User: Which surface of the target, a DUF3168 domain-containing protein, does this 87-residue minibinder cover?

Target: MKYPDQEIHDEIYKIVSQLGYRVFTFLPKEGTKYPFIVIGDTHLLPTATKSFLIGEVALNIHVWSDMTSRKKVSDIIHSLLHSFSKIRRIDERQWSMKLGSDSQIIKDNSTDEQLYHGIISVNFKFIG

Starting binder: MKYRKLTRWDRIVLYFVASEARAEFKAHGLPFPEGAFRIVVEYINREIEPADEAMEIIARAMARVDDPYARRLRRIYRRVMRRWRQQ

Model: It covers a face of beta strands and the adjoining loops, where aromatic and aliphatic side chains lie among acidic ones. Binder helix 1 makes most of the contacts, while helix 4 gathers around target Phe26. All structures and outcomes here are model predictions, with no experimental test behind them. Each trial is compared with the parent sequence, meaning the best design so far.

User: What do Y15T and F16M do?

Model: They are computed to be unfavorable. In binder helix 1, Thr15 still touches target Trp64 and reaches His117, but lacks the tyrosine's hydrogen bond to Asp108. Binder Met16 trades contact with target Phe26 for Trp64. Removing either ring could account for the loss.

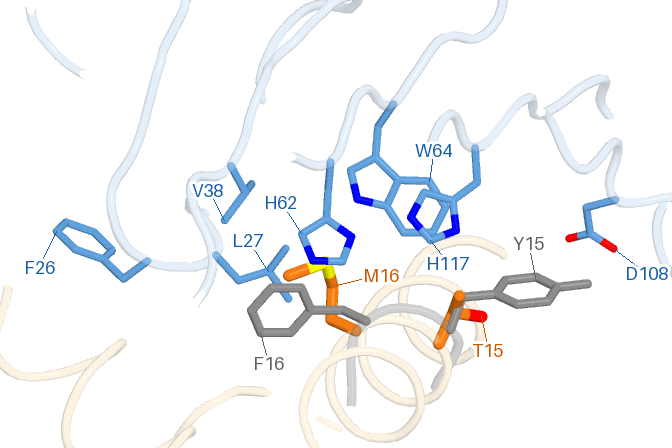
Y15T and F16M, with old side chains in gray, new ones in orange, and target residues including Phe26, Trp64 and Asp108 in blue. Only one of the repeated predictions is pictured each time, with dashes for its possible hydrogen bonds; the discussion ignores those that don't recur across predictions.

User: How about E20D with R72E?

Model: That is a large predicted loss. Binder Glu20 in helix 1 hydrogen-bonds to target His62 and the Asp41 backbone, and Arg72 in helix 4 rests on target Phe26. The variant cannot be placed reliably, so there are no new contacts to explain the result.

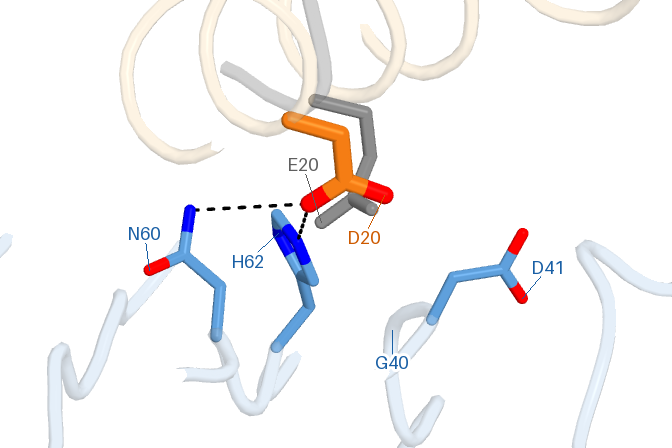
E20D beside target Gly40, Asp41, Asn60 and His62.

User: And R11S with F16M?

Model: The pair is computed to be unfavorable. Arg11 in binder helix 1 forms a salt bridge with target Asp108 and a hydrogen bond with Ser110, whereas serine makes no lasting contact. Binder Met16 again leaves target Phe26 for Trp64. Both trials containing F16M fare worse, though neither isolates it.

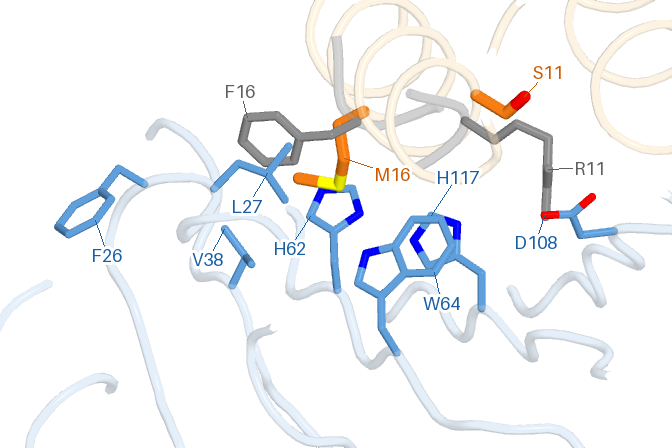
R11S and F16M with target Phe26, Trp64 and Asp108.

User: What comes of W9F and F16S?

Model: A large predicted loss. In helix 1, binder Phe9 stays against target Lys29 and Glu30 and adds Leu27, but misses Pro28 and Phe36, which tryptophan reaches. Binder Ser16 only grazes the surface, where phenylalanine covers target Phe26, Leu27, Val38 and His62. Uncovering that mostly hydrophobic patch is a plausible cost.

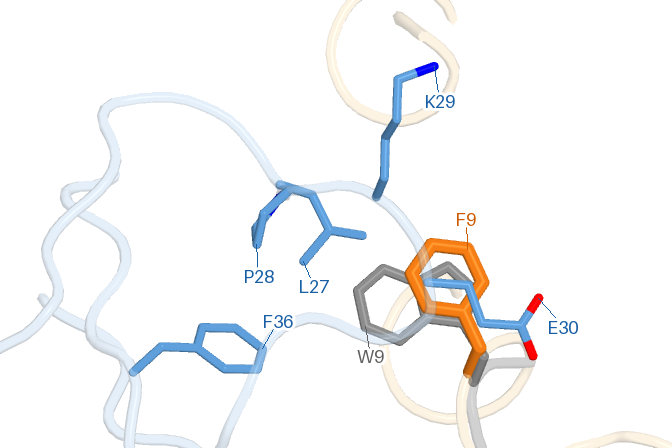
W9F near target Pro28, Lys29, Glu30 and Phe36.

User: What if the swaps are E20Y and Y69R?

Model: They are computed to be strongly unfavorable. Binder Tyr20 hydrogen-bonds to target Asp41, but the glutamate's bonds to His62 and the Asp41 backbone disappear. In helix 4, binder Arg69 stays on target Phe26, adding a salt bridge to Asp41 and a bond to the Thr25 backbone. Apparently these new polar contacts do not make up for what is removed.

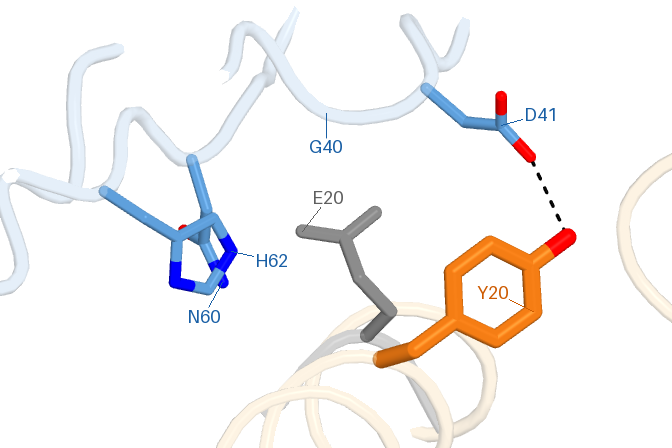
E20Y among target Gly40, Asp41, Asn60 and His62.

User: How do Y15R and R46K fare?

Model: The prediction is essentially unchanged, and the parent sequence stays. Binder Arg15 lies on target Trp64 as tyrosine does, adds His117, and replaces the hydrogen bond to Asp108 with a salt bridge, which suggests a workable substitute. Binder loop position 46 has no regular target contact with either side chain.

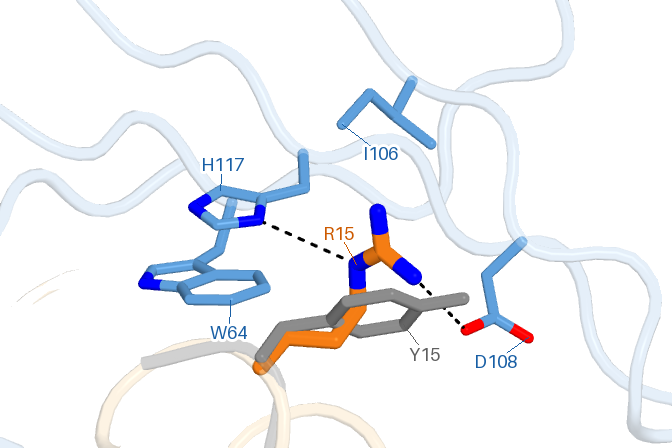
Y15R with target Trp64, Ile106, Asp108 and His117.

User: What about I44T and R72V?

Model: They are computed to be about neutral and are not kept. Binder loop residue Ile44 only brushes target Asp108 and Ser110, and threonine loses even that. Binder Val72 gives up the arginine's contact with target Phe26, so that contact seems dispensable.

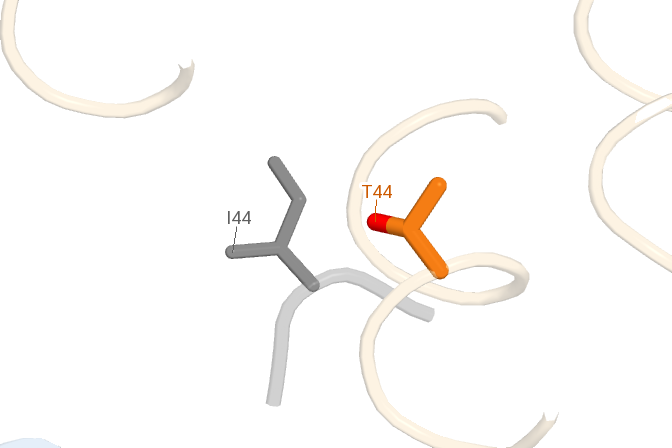
I44T, with the old binder laid onto the new pose and no target residue near enough to draw.

User: And R8F with I76L?

Model: This trial gives a predicted loss. In helix 1, binder Phe8 still sits against target Tyr34, Glu113 and Leu115, but cannot form arginine's salt bridge to Glu113 or its hydrogen bonds to Tyr34 and the Gln114 backbone. Meanwhile, target Phe26 loses contact with binder position 76 in helix 4 and with binder Phe16. Either region may be responsible.

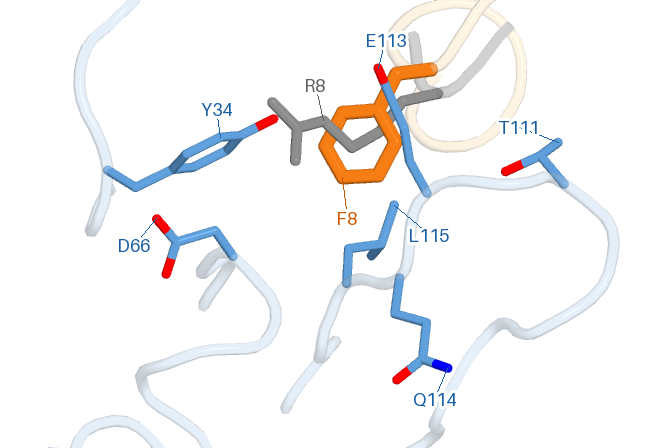
R8F beside target Tyr34, Glu113, Gln114 and Leu115.

User: What happens with R11Q and S19Y?

Model: They bring a large predicted gain, and this becomes the parent sequence. Binder Ser19 in helix 1 hardly reaches the target's strands, whereas tyrosine settles onto Ile106 and Ile119. Binder Gln11 loses the salt bridge to target Asp108, which binder Arg8 takes up while releasing target Tyr34 and Gln114. Covering the isoleucines with a broad ring is the likelier benefit, although the swaps come together.

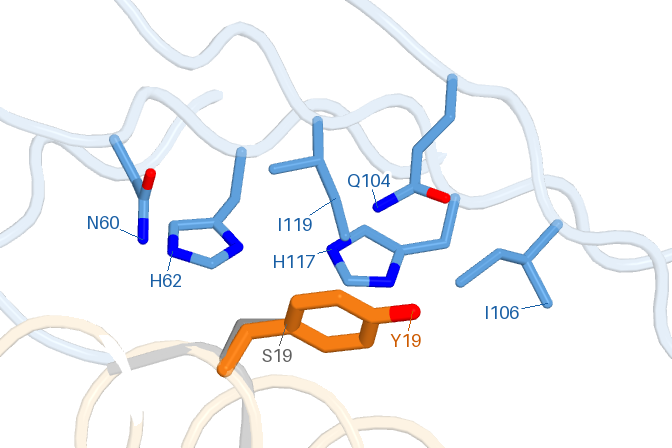
S19Y with target His62, Ile106, His117 and Ile119.

User: From there, what do Y15F and E20W do?

Model: Little changes in the prediction, so neither is carried forward. Binder Phe15 keeps target His117 but leaves Ile106. Binder Trp20 merely skims target Asp41, giving up the glutamate's hydrogen bonds to Asn60, His62 and the Asp41 backbone. Binder Tyr19 spreads onto target His62 and His117, which may compensate.

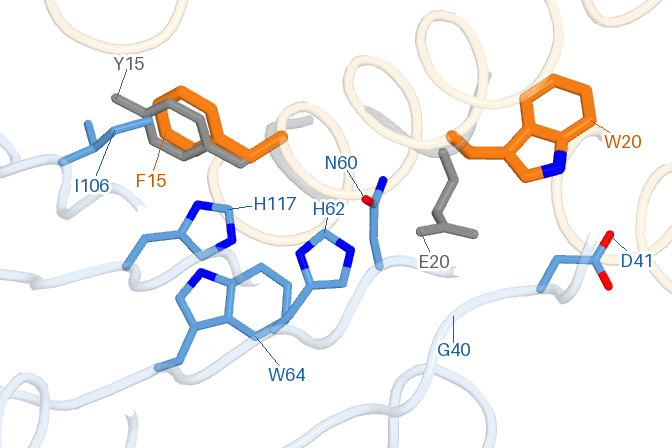
Y15F and E20W near target Asp41, His62, Trp64 and His117.

User: How about Q11R and H28R?

Model: The pair is computed to be favorable, and both enter the parent sequence. Restored binder Arg11 touches target Ser110 and regains the Asp108 salt bridge, while binder Arg8 returns to target Tyr34 and the Gln114 backbone. Binder Tyr15 slips off target Ile106 and His117. Giving each arginine its own partners plausibly helps. Position 28 in helix 1 makes no lasting contact before or after, but an indirect contribution remains possible.

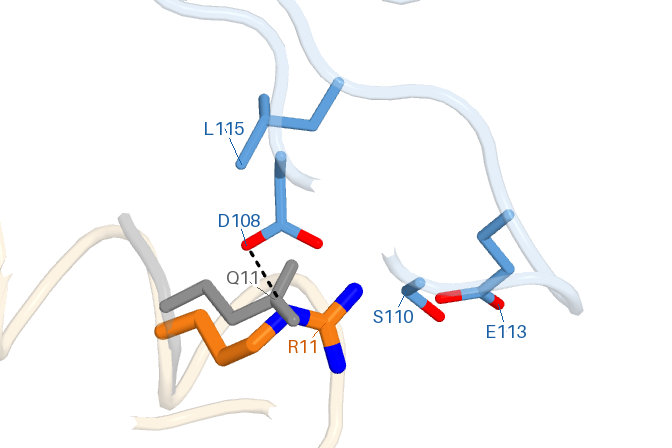
Q11R beside target Asp108, Ser110, Glu113 and Leu115.

User: What is the result of Y15Q and Y19A?

Model: It is a large predicted loss. Binder Gln15 preserves the contact with target Trp64 and the hydrogen bond to Asp108, though it loses Leu115. Binder Ala19 offers only a backbone hydrogen bond to target Asn60, where tyrosine covers His62, Ile106, His117 and Ile119. That lost coverage looks like the greater cost.

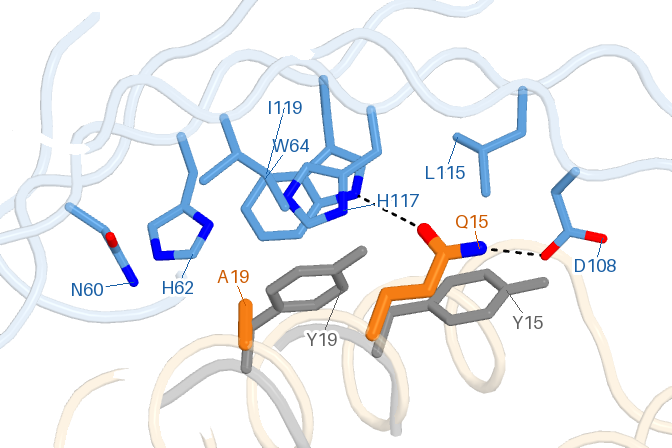
Y15Q and Y19A with target His62, Trp64, Asp108 and Ile119.

User: And W9R with I12N?

Model: These are computed to be unfavorable. Binder Arg9 touches target Glu30 and bonds to the Pro28 backbone, but leaves Lys29 and Phe36. In helix 1, binder Ile12 nestles among target Leu27, Tyr34, Trp64 and Leu115; asparagine hydrogen-bonds to the aromatic residues and abandons the leucines. A polar group must shed water to enter such a site, and its new bonds may not repay that cost.

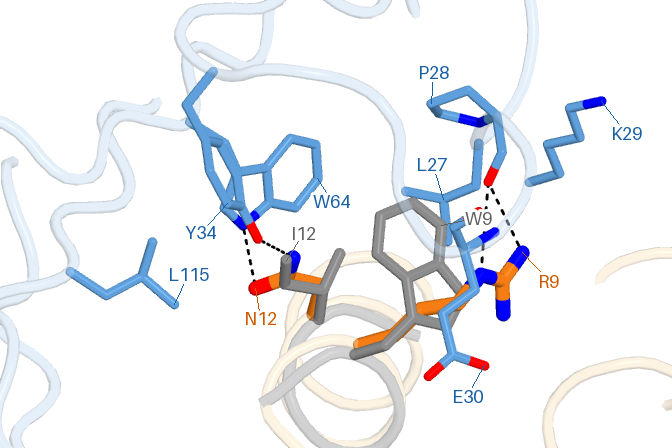
W9R and I12N among target Pro28, Glu30, Tyr34 and Trp64.

User: What about W9H and R11T?

Model: The prediction is about level, and the parent sequence stays. Binder His9 retains only target Glu30, while binder Thr11 touches target Asp108 without a salt bridge. The contacts do not explain why this thinner interface is tolerated.

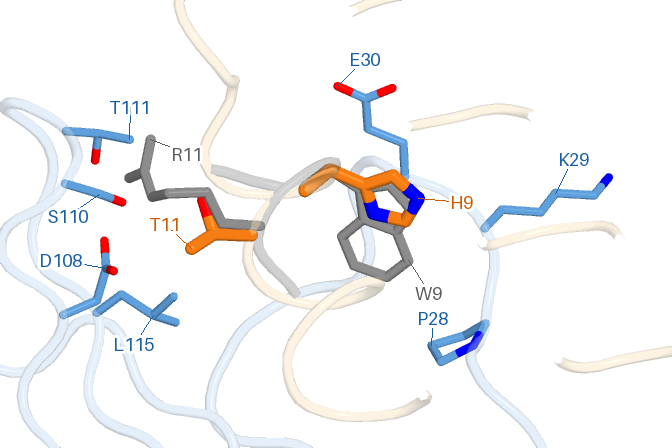
W9H and R11T near target Pro28, Glu30, Asp108 and Ser110.

User: How do K5N and E24S compare?

Model: They are computed to be roughly neutral and are set aside. Binder loop position 5 loses a faint contact with target Asp112. In helix 1, binder Ser24 removes a negative charge near target Asp41 but also most of the contact with His43, so the effects may cancel.

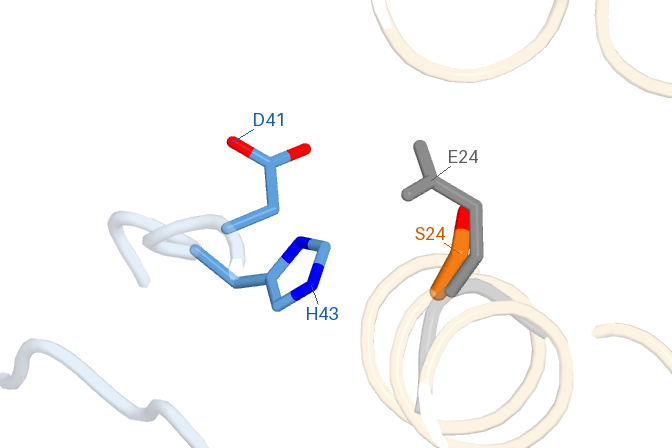
E24S beside target Asp41 and His43.

User: What do Y15R and M62L give?

Model: A predicted gain, and both join the parent sequence. Binder Arg15 keeps target Trp64, exchanges Leu115 for His117, and forms a salt bridge with Asp108. Binder Phe16 also reaches target Trp64, though binder Tyr19 leaves target His62 and Ile106. Arginine suits an aromatic surface beside an acid, yet Y15R is neutral in its earlier pairing. The gain may therefore depend on the changed parent sequence or on M62L in helix 3, where neither side chain steadily touches the target.

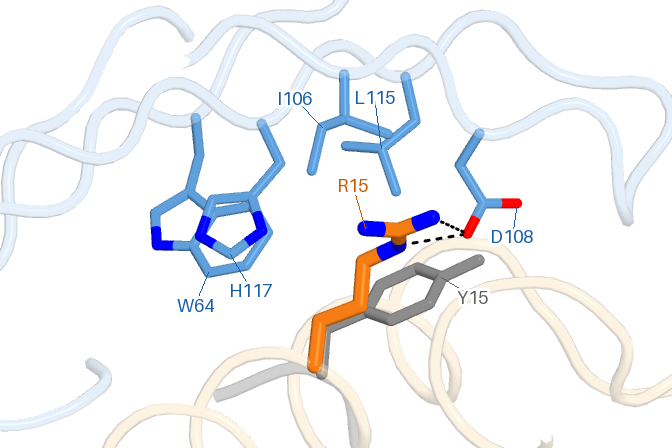
Y15R with target Trp64, Asp108, Leu115 and His117.

User: And Y19T with A23V?

Model: They are computed to be strongly unfavorable. Binder Thr19 keeps target Ile119 and trades His117 for His62, while Val23 in helix 1 presses on target His43, which alanine only grazes. Binder Phe16 loses target Phe26 and Trp64, and binder Glu20 nears the like charge of target Asp41. Losing the ring may hurt, as may placing beta-branched residues in a helix.

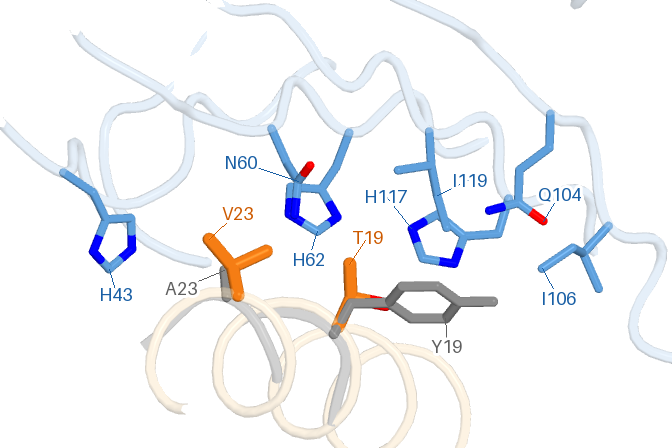
Y19T and A23V near target His43, His62, His117 and Ile119.

User: Which design is best overall?

Model: The one carrying Y15R, S19Y, H28R and M62L, with binder Arg11 restored. It is a large predicted gain over the start, and its interface is modelled with confidence.

Final binder: MKYRKLTRWDRIVLRFVAYEARAEFKARGLPFPEGAFRIVVEYINREIEPADEAMEIIARALARVDDPYARRLRRIYRRVMRRWRQQ

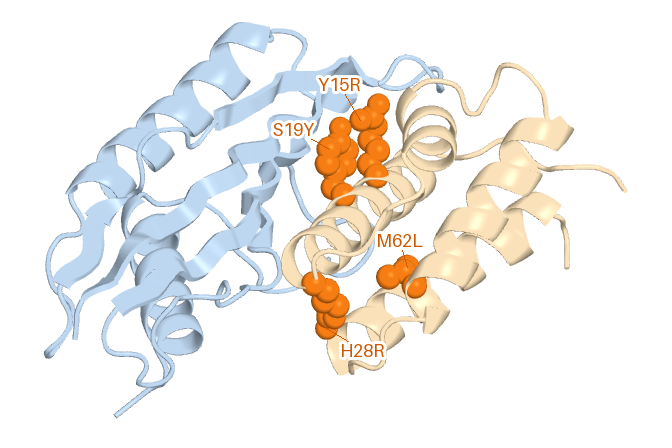
The final complex, with the target pale blue, the binder pale orange, and side chains that differ from the start as orange spheres.

User: What does this target want from a binder?

Model: The predictions favor a helix with a hydrophobic center and polar flanks, though paired swaps leave individual roles inferred. The clearest preference is a large aromatic at binder position 19, over target His117 and Ile119. Alongside it, they favor phenylalanine at 16 against target Phe26, Leu27 and Val38, and an aliphatic side chain at 12 between target Tyr34 and Trp64.

Arginines at binder positions 8, 11 and 15 suit target Glu113 and Asp108, although 11 and 15 accept alternatives. Binder Trp9 covers the loop around target Pro28, and binder Glu20 bonds to target Asn60 and His62; each is replaceable in one pairing. Helix 4 adds cover over target Phe26.

The predictions disfavor small residues at binder positions 16 and 19, methionine at 16, and giving up hydrophobic packing at 9 and 12 in exchange for hydrogen bonds.